A phenylalanine on a helix of the target, a TetR-like C-terminal domain-containing protein from Bacillales, was the landmark of this site: side chains from the second and third helices of a 65-residue minibinder gathered around its ring.

Target sequence: MMKITHFSSICASSSDLDFIDANVIWFEYLKSNYSFFSTLLKSKGAPYFRSRFLEFVIEELKDEVNVNEGKNQGLNKDIIIQFLGAAIVGIVESYFTNELNEPSRVVAEQVGILLERNL

Starting binder: QPPELFDFFSSKELIELLENAKKAANADDPEGVFDEDFDELLDWLKRNPDVTMEEALEFFRERRQ

That residue was target Phe36. Elsewhere, the binder's N-terminal loop laid Phe6, Phe8 and Phe9 against a largely aromatic surface, and its first helix ran past target Leu40, Lys44, Tyr48 and Arg52. Binding was never measured; all structures and outcomes here were computed predictions. Each mutant was made by changing the best design so far and was compared with it.

## Mutant 1: position 16

The change p.Glu16Leu was predicted to be neutral and was not kept. In the first helix, Glu16 had formed a salt bridge with target Arg52 and had touched and hydrogen-bonded to target Tyr48. Leucine held no lasting contact, which suggested that these polar interactions contributed little net benefit.

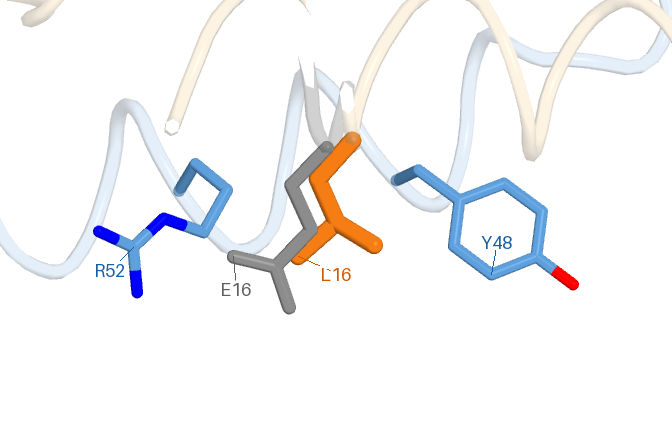
Binder p.Glu16Leu beside target Tyr48 and Arg52, with the old side chain gray, the new one orange and target residues blue. In every panel, a dashed line is a polar contact in that particular model; some don't hold up in repeat predictions, and the text doesn't count them.

## Mutant 2: position 8

Predicted affinity fell with p.Phe8Tyr. Phenylalanine had rested against target Leu30, Phe53 and Phe56, whereas tyrosine lay against target Ile4 in a shifted pose. A hydroxyl is costly to bury without a hydrogen-bond partner, and this probably made tyrosine a poor match for the nonpolar patch.

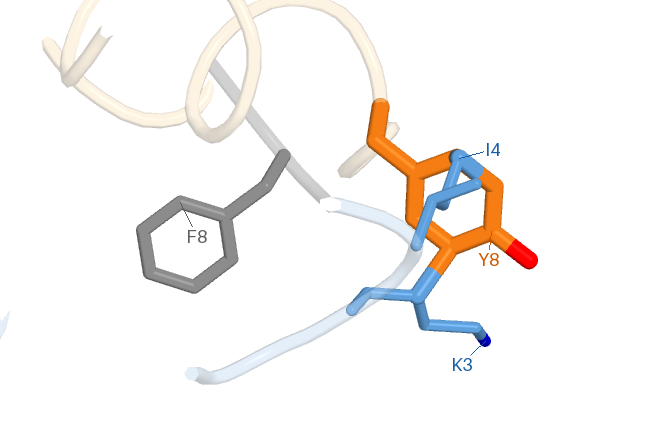
Binder p.Phe8Tyr with target Lys3 and Ile4, the old binder superimposed on the new pose.

## Mutant 3: positions 20 and 35

The pair p.Asn20Leu + p.Asp35Met came out behind in the prediction. Leu20 still met target Tyr48, but Met35 gave up the aspartate's contact with target Thr39. The binder shifted, and its Arg64 lost a hydrogen bond to target Ser35. Either change could have been responsible.

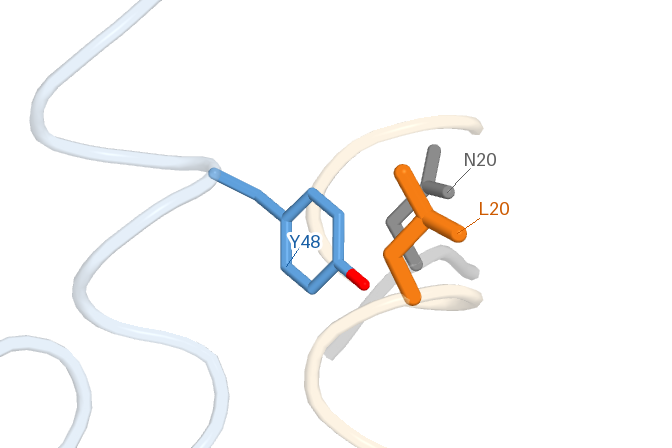
Binder p.Asn20Leu next to target Tyr48.

## Mutant 4: positions 4 and 20

With p.Glu4Ser + p.Asn20Tyr, predicted affinity was about the same, so the starting design stayed. Glu4 had only grazed target Ile4, and serine found no stable partner. Tyr20 kept the contact with target Tyr48 and also reached target Gly45, but the extra packing brought no evident gain.

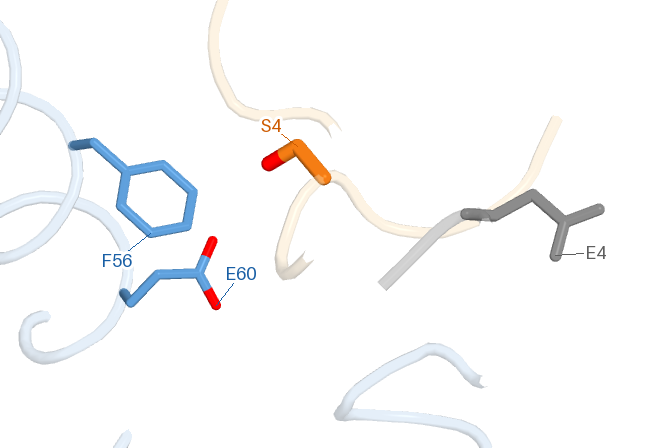
Binder p.Glu4Ser with target Phe56 and Glu60, the old binder superimposed on the new pose.

## Mutant 5: positions 6, 38 and 64

The combination p.Phe6Pro + p.Phe38Leu + p.Arg64Tyr was predicted to be deleterious. Phe6 had covered target Ile25, Trp26 and Tyr29; proline met target Thr5 instead. Tyr64 lost the arginine's hydrogen bonds to target Ser35 and Thr39, while Leu38 kept the partners of the ring it replaced. The pose shifted, and positions 6 and 64 seemed the likelier causes, although neither was isolated.

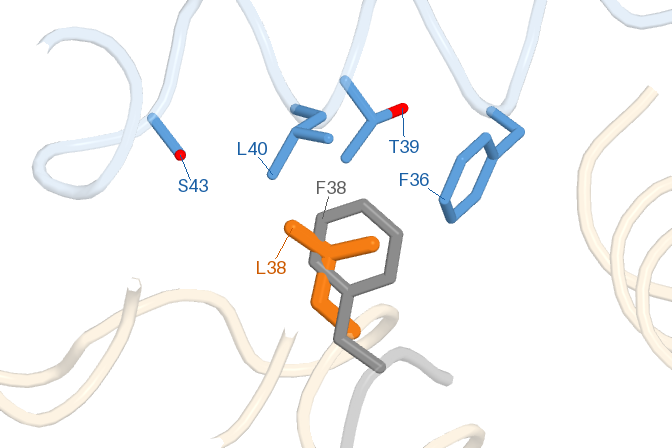
Binder p.Phe38Leu among target Phe36, Thr39, Leu40 and Ser43.

## Mutant 6: position 13

Predicted affinity held roughly level with p.Glu13Phe, which was not adopted. The salt bridge to target Arg52 gave way to packing of the new ring against the same arginine, and the binder moved. Arginine can partner aromatic rings as well as carboxylates, so one interaction may have compensated for the other.

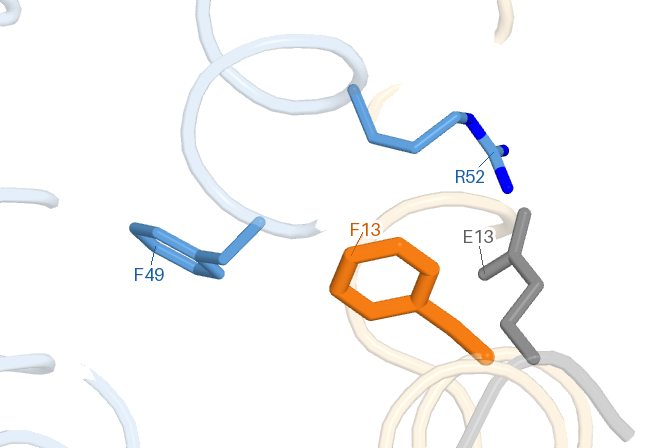
Binder p.Glu13Phe with target Phe49 and Arg52, the old binder superimposed on the new pose.

## Mutant 7: positions 5 and 38

Predicted affinity rose with p.Leu5Lys + p.Phe38Leu, and this became the best design so far. Leu5 had leaned on target Thr5 and Ile10, whereas lysine had no persistent contact. In the second helix, Leu38 met target Phe36, Thr39 and Leu40, as phenylalanine had. Binder Ala25 gained contact with target Lys44, and binder Leu57 with target Phe37, but the contacts did not reveal which change helped.

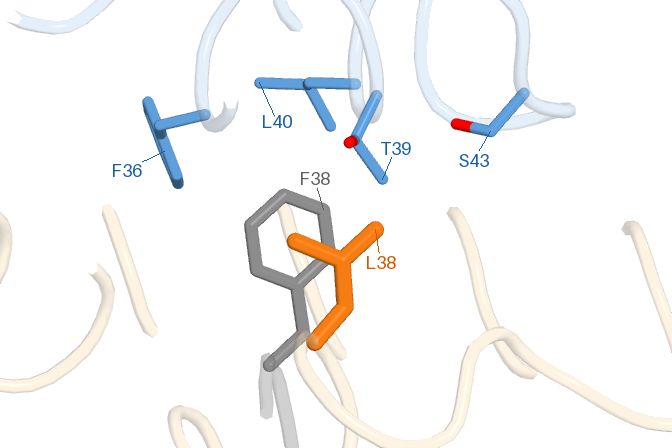
Binder p.Phe38Leu among target Phe36, Thr39, Leu40 and Ser43.

## Mutant 8: positions 6 and 18

For p.Phe6Asn + p.Leu18Tyr, predicted affinity was far lower. The binder could no longer be placed reliably, so its new contacts were unknown. A small polar amide was probably a poor substitute for the ring on target Ile25, Trp26 and Tyr29. However, added bulk at position 18, where leucine had just brushed target Leu40, could also have mattered.

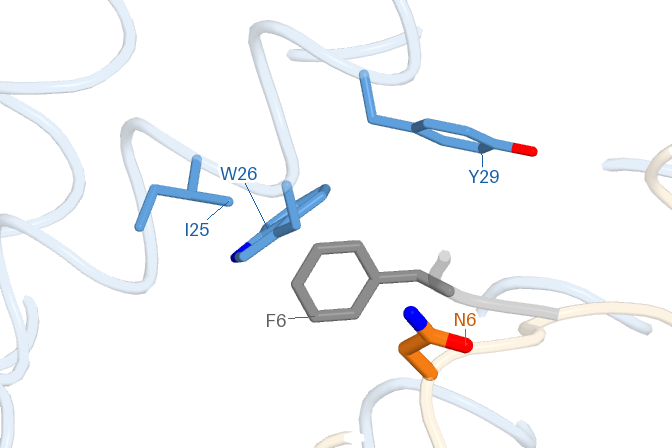
Binder p.Phe6Asn with target Ile25, Trp26 and Tyr29, the mutant superimposed on the earlier design's pose.

## Mutant 9: positions 7, 8 and 14

The set p.Asp7Gln + p.Phe8Met + p.Leu14Ile came out ahead in the prediction and was carried forward. Met8 retained the ring's contacts with target Trp26, Leu30, Phe53 and Phe56, though not Tyr29. Gln7 lightly touched target Ile4, Thr5 and His6, and Ile14 grazed target Phe36; neither predecessor had a regular partner. Flexible, nonpolar methionine apparently suited the patch that tyrosine had left, but the gain belonged to the set as a whole.

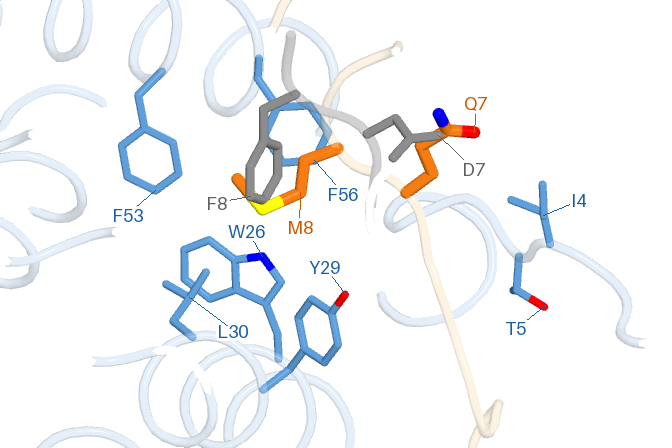
Binder p.Phe8Met + p.Asp7Gln with target Ile4, Thr5, Trp26, Tyr29, Leu30, Phe53 and Phe56.

## Mutant 10: positions 16, 28 and 38

With p.Glu16Gln + p.Asp28Tyr + p.Leu38Ser, predicted affinity fell steeply. No trustworthy pose emerged. The changes removed the charges that had paired with target Arg52 and Lys44, along with the leucine on target Phe36 and Thr39. Since Glu16 had been dispensable earlier, suspicion fell mainly on positions 28 and 38.

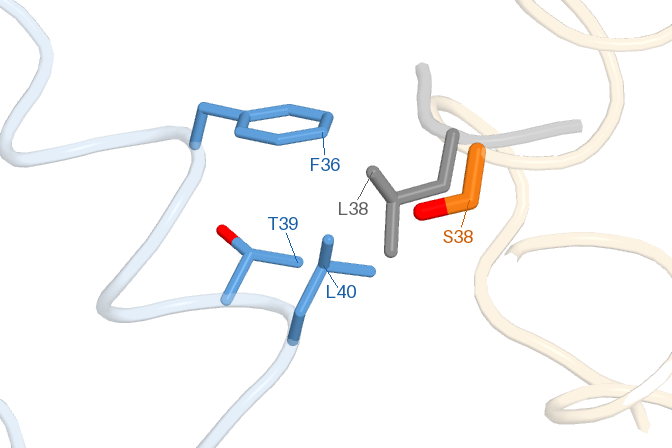
Binder p.Leu38Ser beside target Phe36, Thr39 and Leu40.

## Mutant 11: positions 3, 17 and 57

The mutant p.Pro3Asn + p.Leu17Ile + p.Leu57Thr had lower predicted affinity. Position 3 had no settled contact before or after. In a shifted pose, Ile17 kept target Phe49 and Arg52 but lost Tyr48. In the third helix, Thr57 hydrogen-bonded to target Asn33 but no longer reached target Tyr29 and Phe36, plausibly a poor exchange for leucine's nonpolar packing.

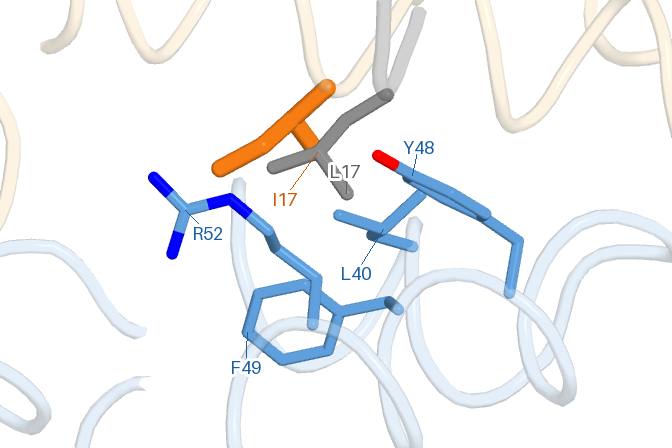
Binder p.Leu17Ile among target Leu40, Tyr48, Phe49 and Arg52.

## Mutant 12: positions 21 and 25

Together, p.Ala21Phe + p.Ala25Gly were predicted to be strongly deleterious. Phe21 pressed against target Leu40, Ser43 and Gly45, which alanine had only skimmed, and Gly25 lost a faint contact with target Lys44. These contacts did not explain so large a drop. Crowding by the ring, or glycine's tendency to destabilize a helix, may have contributed.

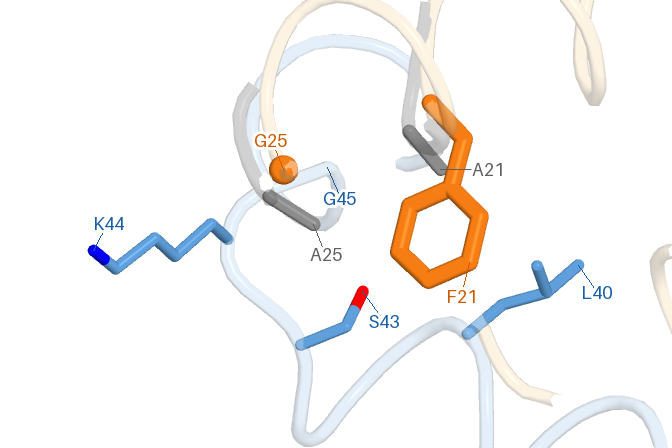
Binder p.Ala21Phe + p.Ala25Gly facing target Leu40, Ser43, Lys44 and Gly45.

## Mutant 13: position 17

On its own, p.Leu17Ile was predicted to be beneficial, giving a new best design so far. Isoleucine kept leucine's contacts with target Tyr48, Phe49 and Arg52 and added target Leu40, against which binder Leu18 and Leu38 now also settled. The two side chains are isomers, so the gain probably came from shape, with branching nearer the backbone improving the fit. This also pointed to the accompanying changes, most likely Thr57, as the problem in mutant 11.

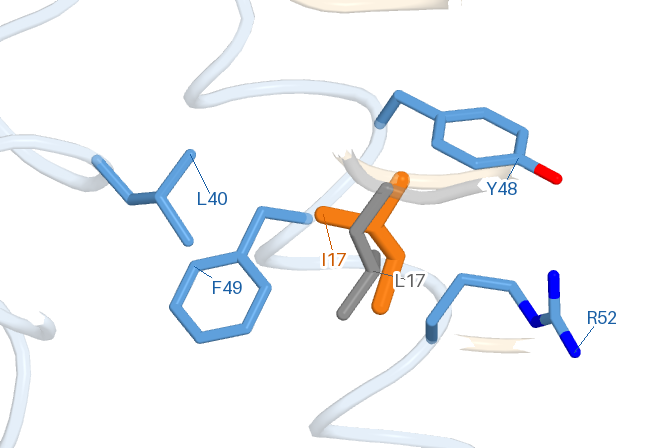
Binder p.Leu17Ile among target Leu40, Tyr48, Phe49 and Arg52.

## Mutant 14: position 57

The change p.Leu57Ala came out far behind in the prediction. Leucine had spanned target Tyr29, Asn33 and Phe36, while alanine reached only Asn33, and the pose shifted. As with threonine, both aromatic partners were lost, suggesting that this position needed enough nonpolar length to bridge them.

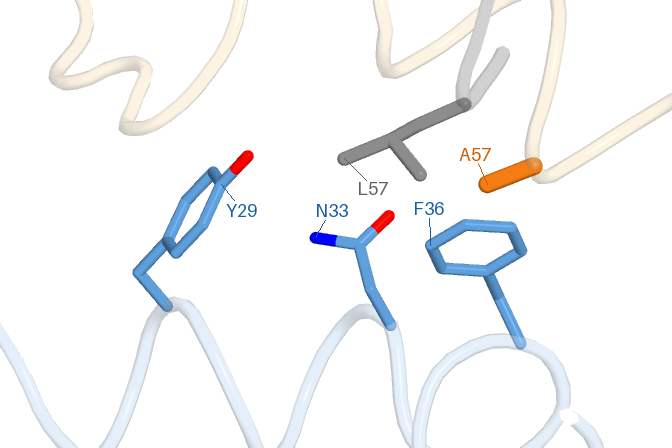
Binder p.Leu57Ala facing target Tyr29, Asn33 and Phe36.

## Mutant 15: positions 38 and 54

The pair p.Leu38Phe + p.Glu54Arg was predicted to be neutral and was not retained. The restored Phe38 shared leucine's partners, target Phe36, Thr39 and Leu40. Glu54 had packed against target Tyr29 and hydrogen-bonded to it, whereas arginine scarcely reached it. Position 38 seemed to accept either hydrophobic residue, although opposing effects of the two changes could have cancelled.

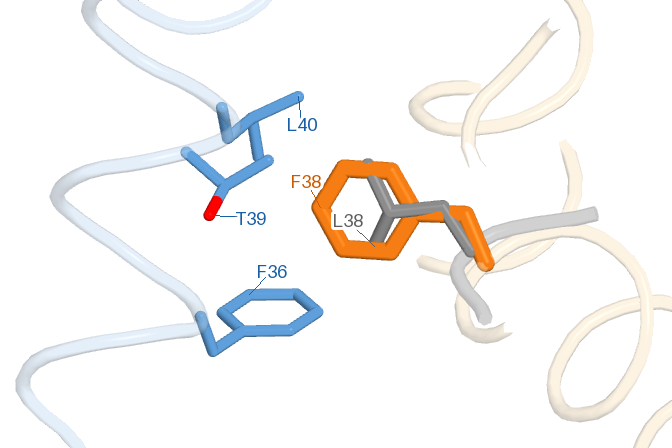
Binder p.Leu38Phe beside target Phe36, Thr39 and Leu40.

## Mutant 16: positions 17, 53 and 61

After p.Ile17Trp + p.Met53Tyr + p.Arg61Thr, predicted affinity was much lower. Trp17 kept target Tyr48 and Phe49 but exchanged Leu40 and Arg52 for target Met2. Position 53 moved from target Phe37 to Tyr29, and Thr61 lacked the arginine's hydrogen bond to target Asn33. In the altered pose, binder Phe9 left target Phe49, Arg52 and Phe53. The larger rings may have pushed the binder out of register.

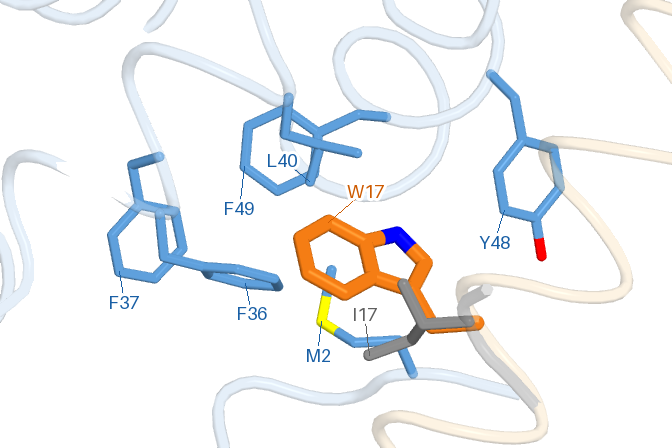
Binder p.Ile17Trp with target Met2, Phe36, Phe37, Leu40, Tyr48 and Phe49, the old binder superimposed on the new pose.

## Mutant 17: positions 9, 20 and 21

With p.Phe9Met + p.Asn20Glu + p.Ala21Ile, predicted affinity fell sharply. Phe9 had nestled against target Phe49, Arg52 and Phe53, but methionine only brushed Phe49. Glu20 stayed on target Tyr48. Ile21 met target Leu40 and Gly45, while binder Ile17 and Leu18 lost their hold on that leucine. Both the missing ring and the bulk at position 21 were plausible causes.

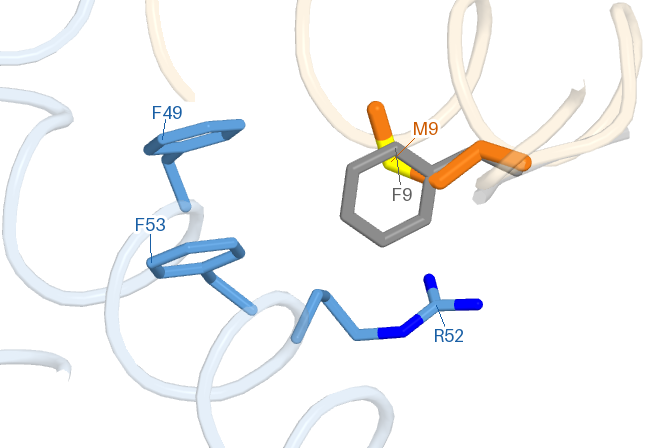
Binder p.Phe9Met beside target Phe49, Arg52 and Phe53.

## Mutant 18: positions 18, 24 and 57

The set p.Leu18Arg + p.Ala24Leu + p.Leu57Ile was predicted to be highly deleterious. The binder took a different pose, in which position 18 lost target Leu40 and position 24 lost target Lys44. Ile57 kept all of leucine's partners and added target Phe37, so the first-helix changes looked more suspect, though none was tested alone.

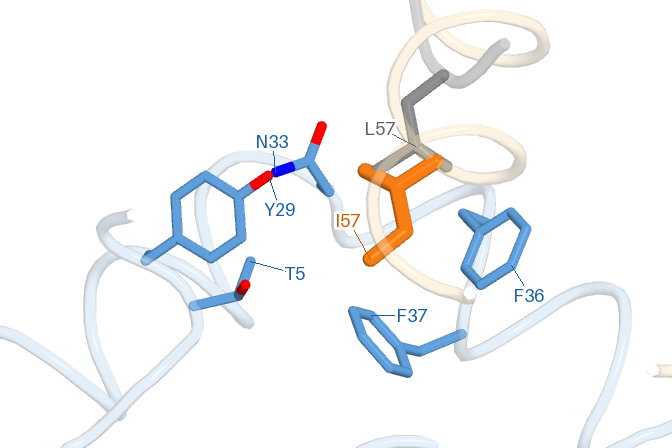
Binder p.Leu57Ile with target Thr5, Tyr29, Asn33, Phe36 and Phe37.

## Mutant 19: positions 9 and 24

The mutant p.Phe9Trp + p.Ala24Ser came out behind in the prediction. Trp9 held target Phe49 and Phe53 but lost Arg52, and Ser24 left target Lys44 for a glancing contact with Tyr48. The pose shifted, and binder Glu13 lost its salt bridge to target Arg52. The larger indole may have fitted poorly, though the serine could have shared responsibility.

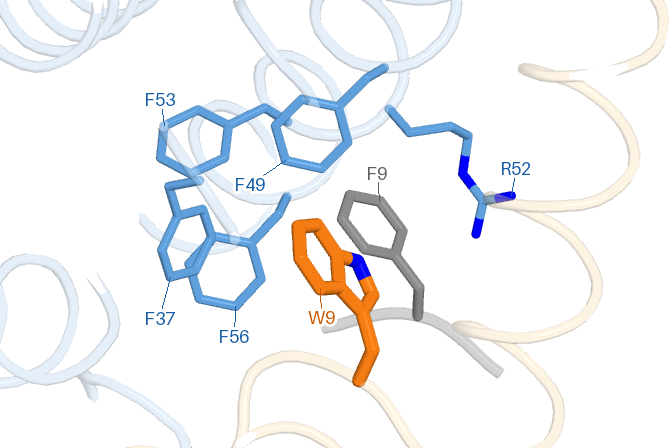
Binder p.Phe9Trp among target Phe37, Phe49, Arg52, Phe53 and Phe56.

## The resulting design

The best design overall was mutant 13, with far higher predicted affinity than the start. It carried p.Leu5Lys + p.Asp7Gln + p.Phe8Met + p.Leu14Ile + p.Leu17Ile + p.Phe38Leu.

Final binder: QPPEKFQMFSSKEIIEILENAKKAANADDPEGVFDEDLDELLDWLKRNPDVTMEEALEFFRERRQ

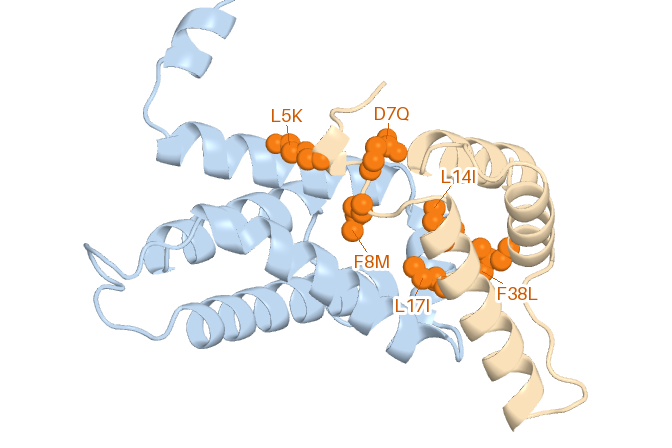
The whole final complex, with the target pale blue, the binder pale orange and side chains that differ from the start as orange spheres.

## What the target wanted

The predictions favored hydrophobic side chains of well-matched size and shape. Single changes gave the clearest evidence: isoleucine at binder position 17, against target Leu40, Tyr48, Phe49 and Arg52, and a leucine-sized residue at 57, bridging target Tyr29 and Phe36. Combined changes supported, less directly, phenylalanine at binder positions 6 and 9, methionine or phenylalanine at 8, and leucine or phenylalanine at 38.

Around this core, the favored design kept binder Asp28 paired with target Lys44, and binder Arg61 and Arg64 hydrogen-bonded along the helix bearing target Phe36, though their separate worth was untested. Either salt bridge to target Arg52 could be given up singly at little predicted cost.

The predictions disfavored tyrosine at binder position 8 and short side chains at 57. With less certainty, because other changes came along, they also argued against removing the rings at 6 or 9, tryptophan at 9 or 17, serine at 38, and replacing Leu18 or the small alanines at 21, 24 and 25 on the binder's first helix.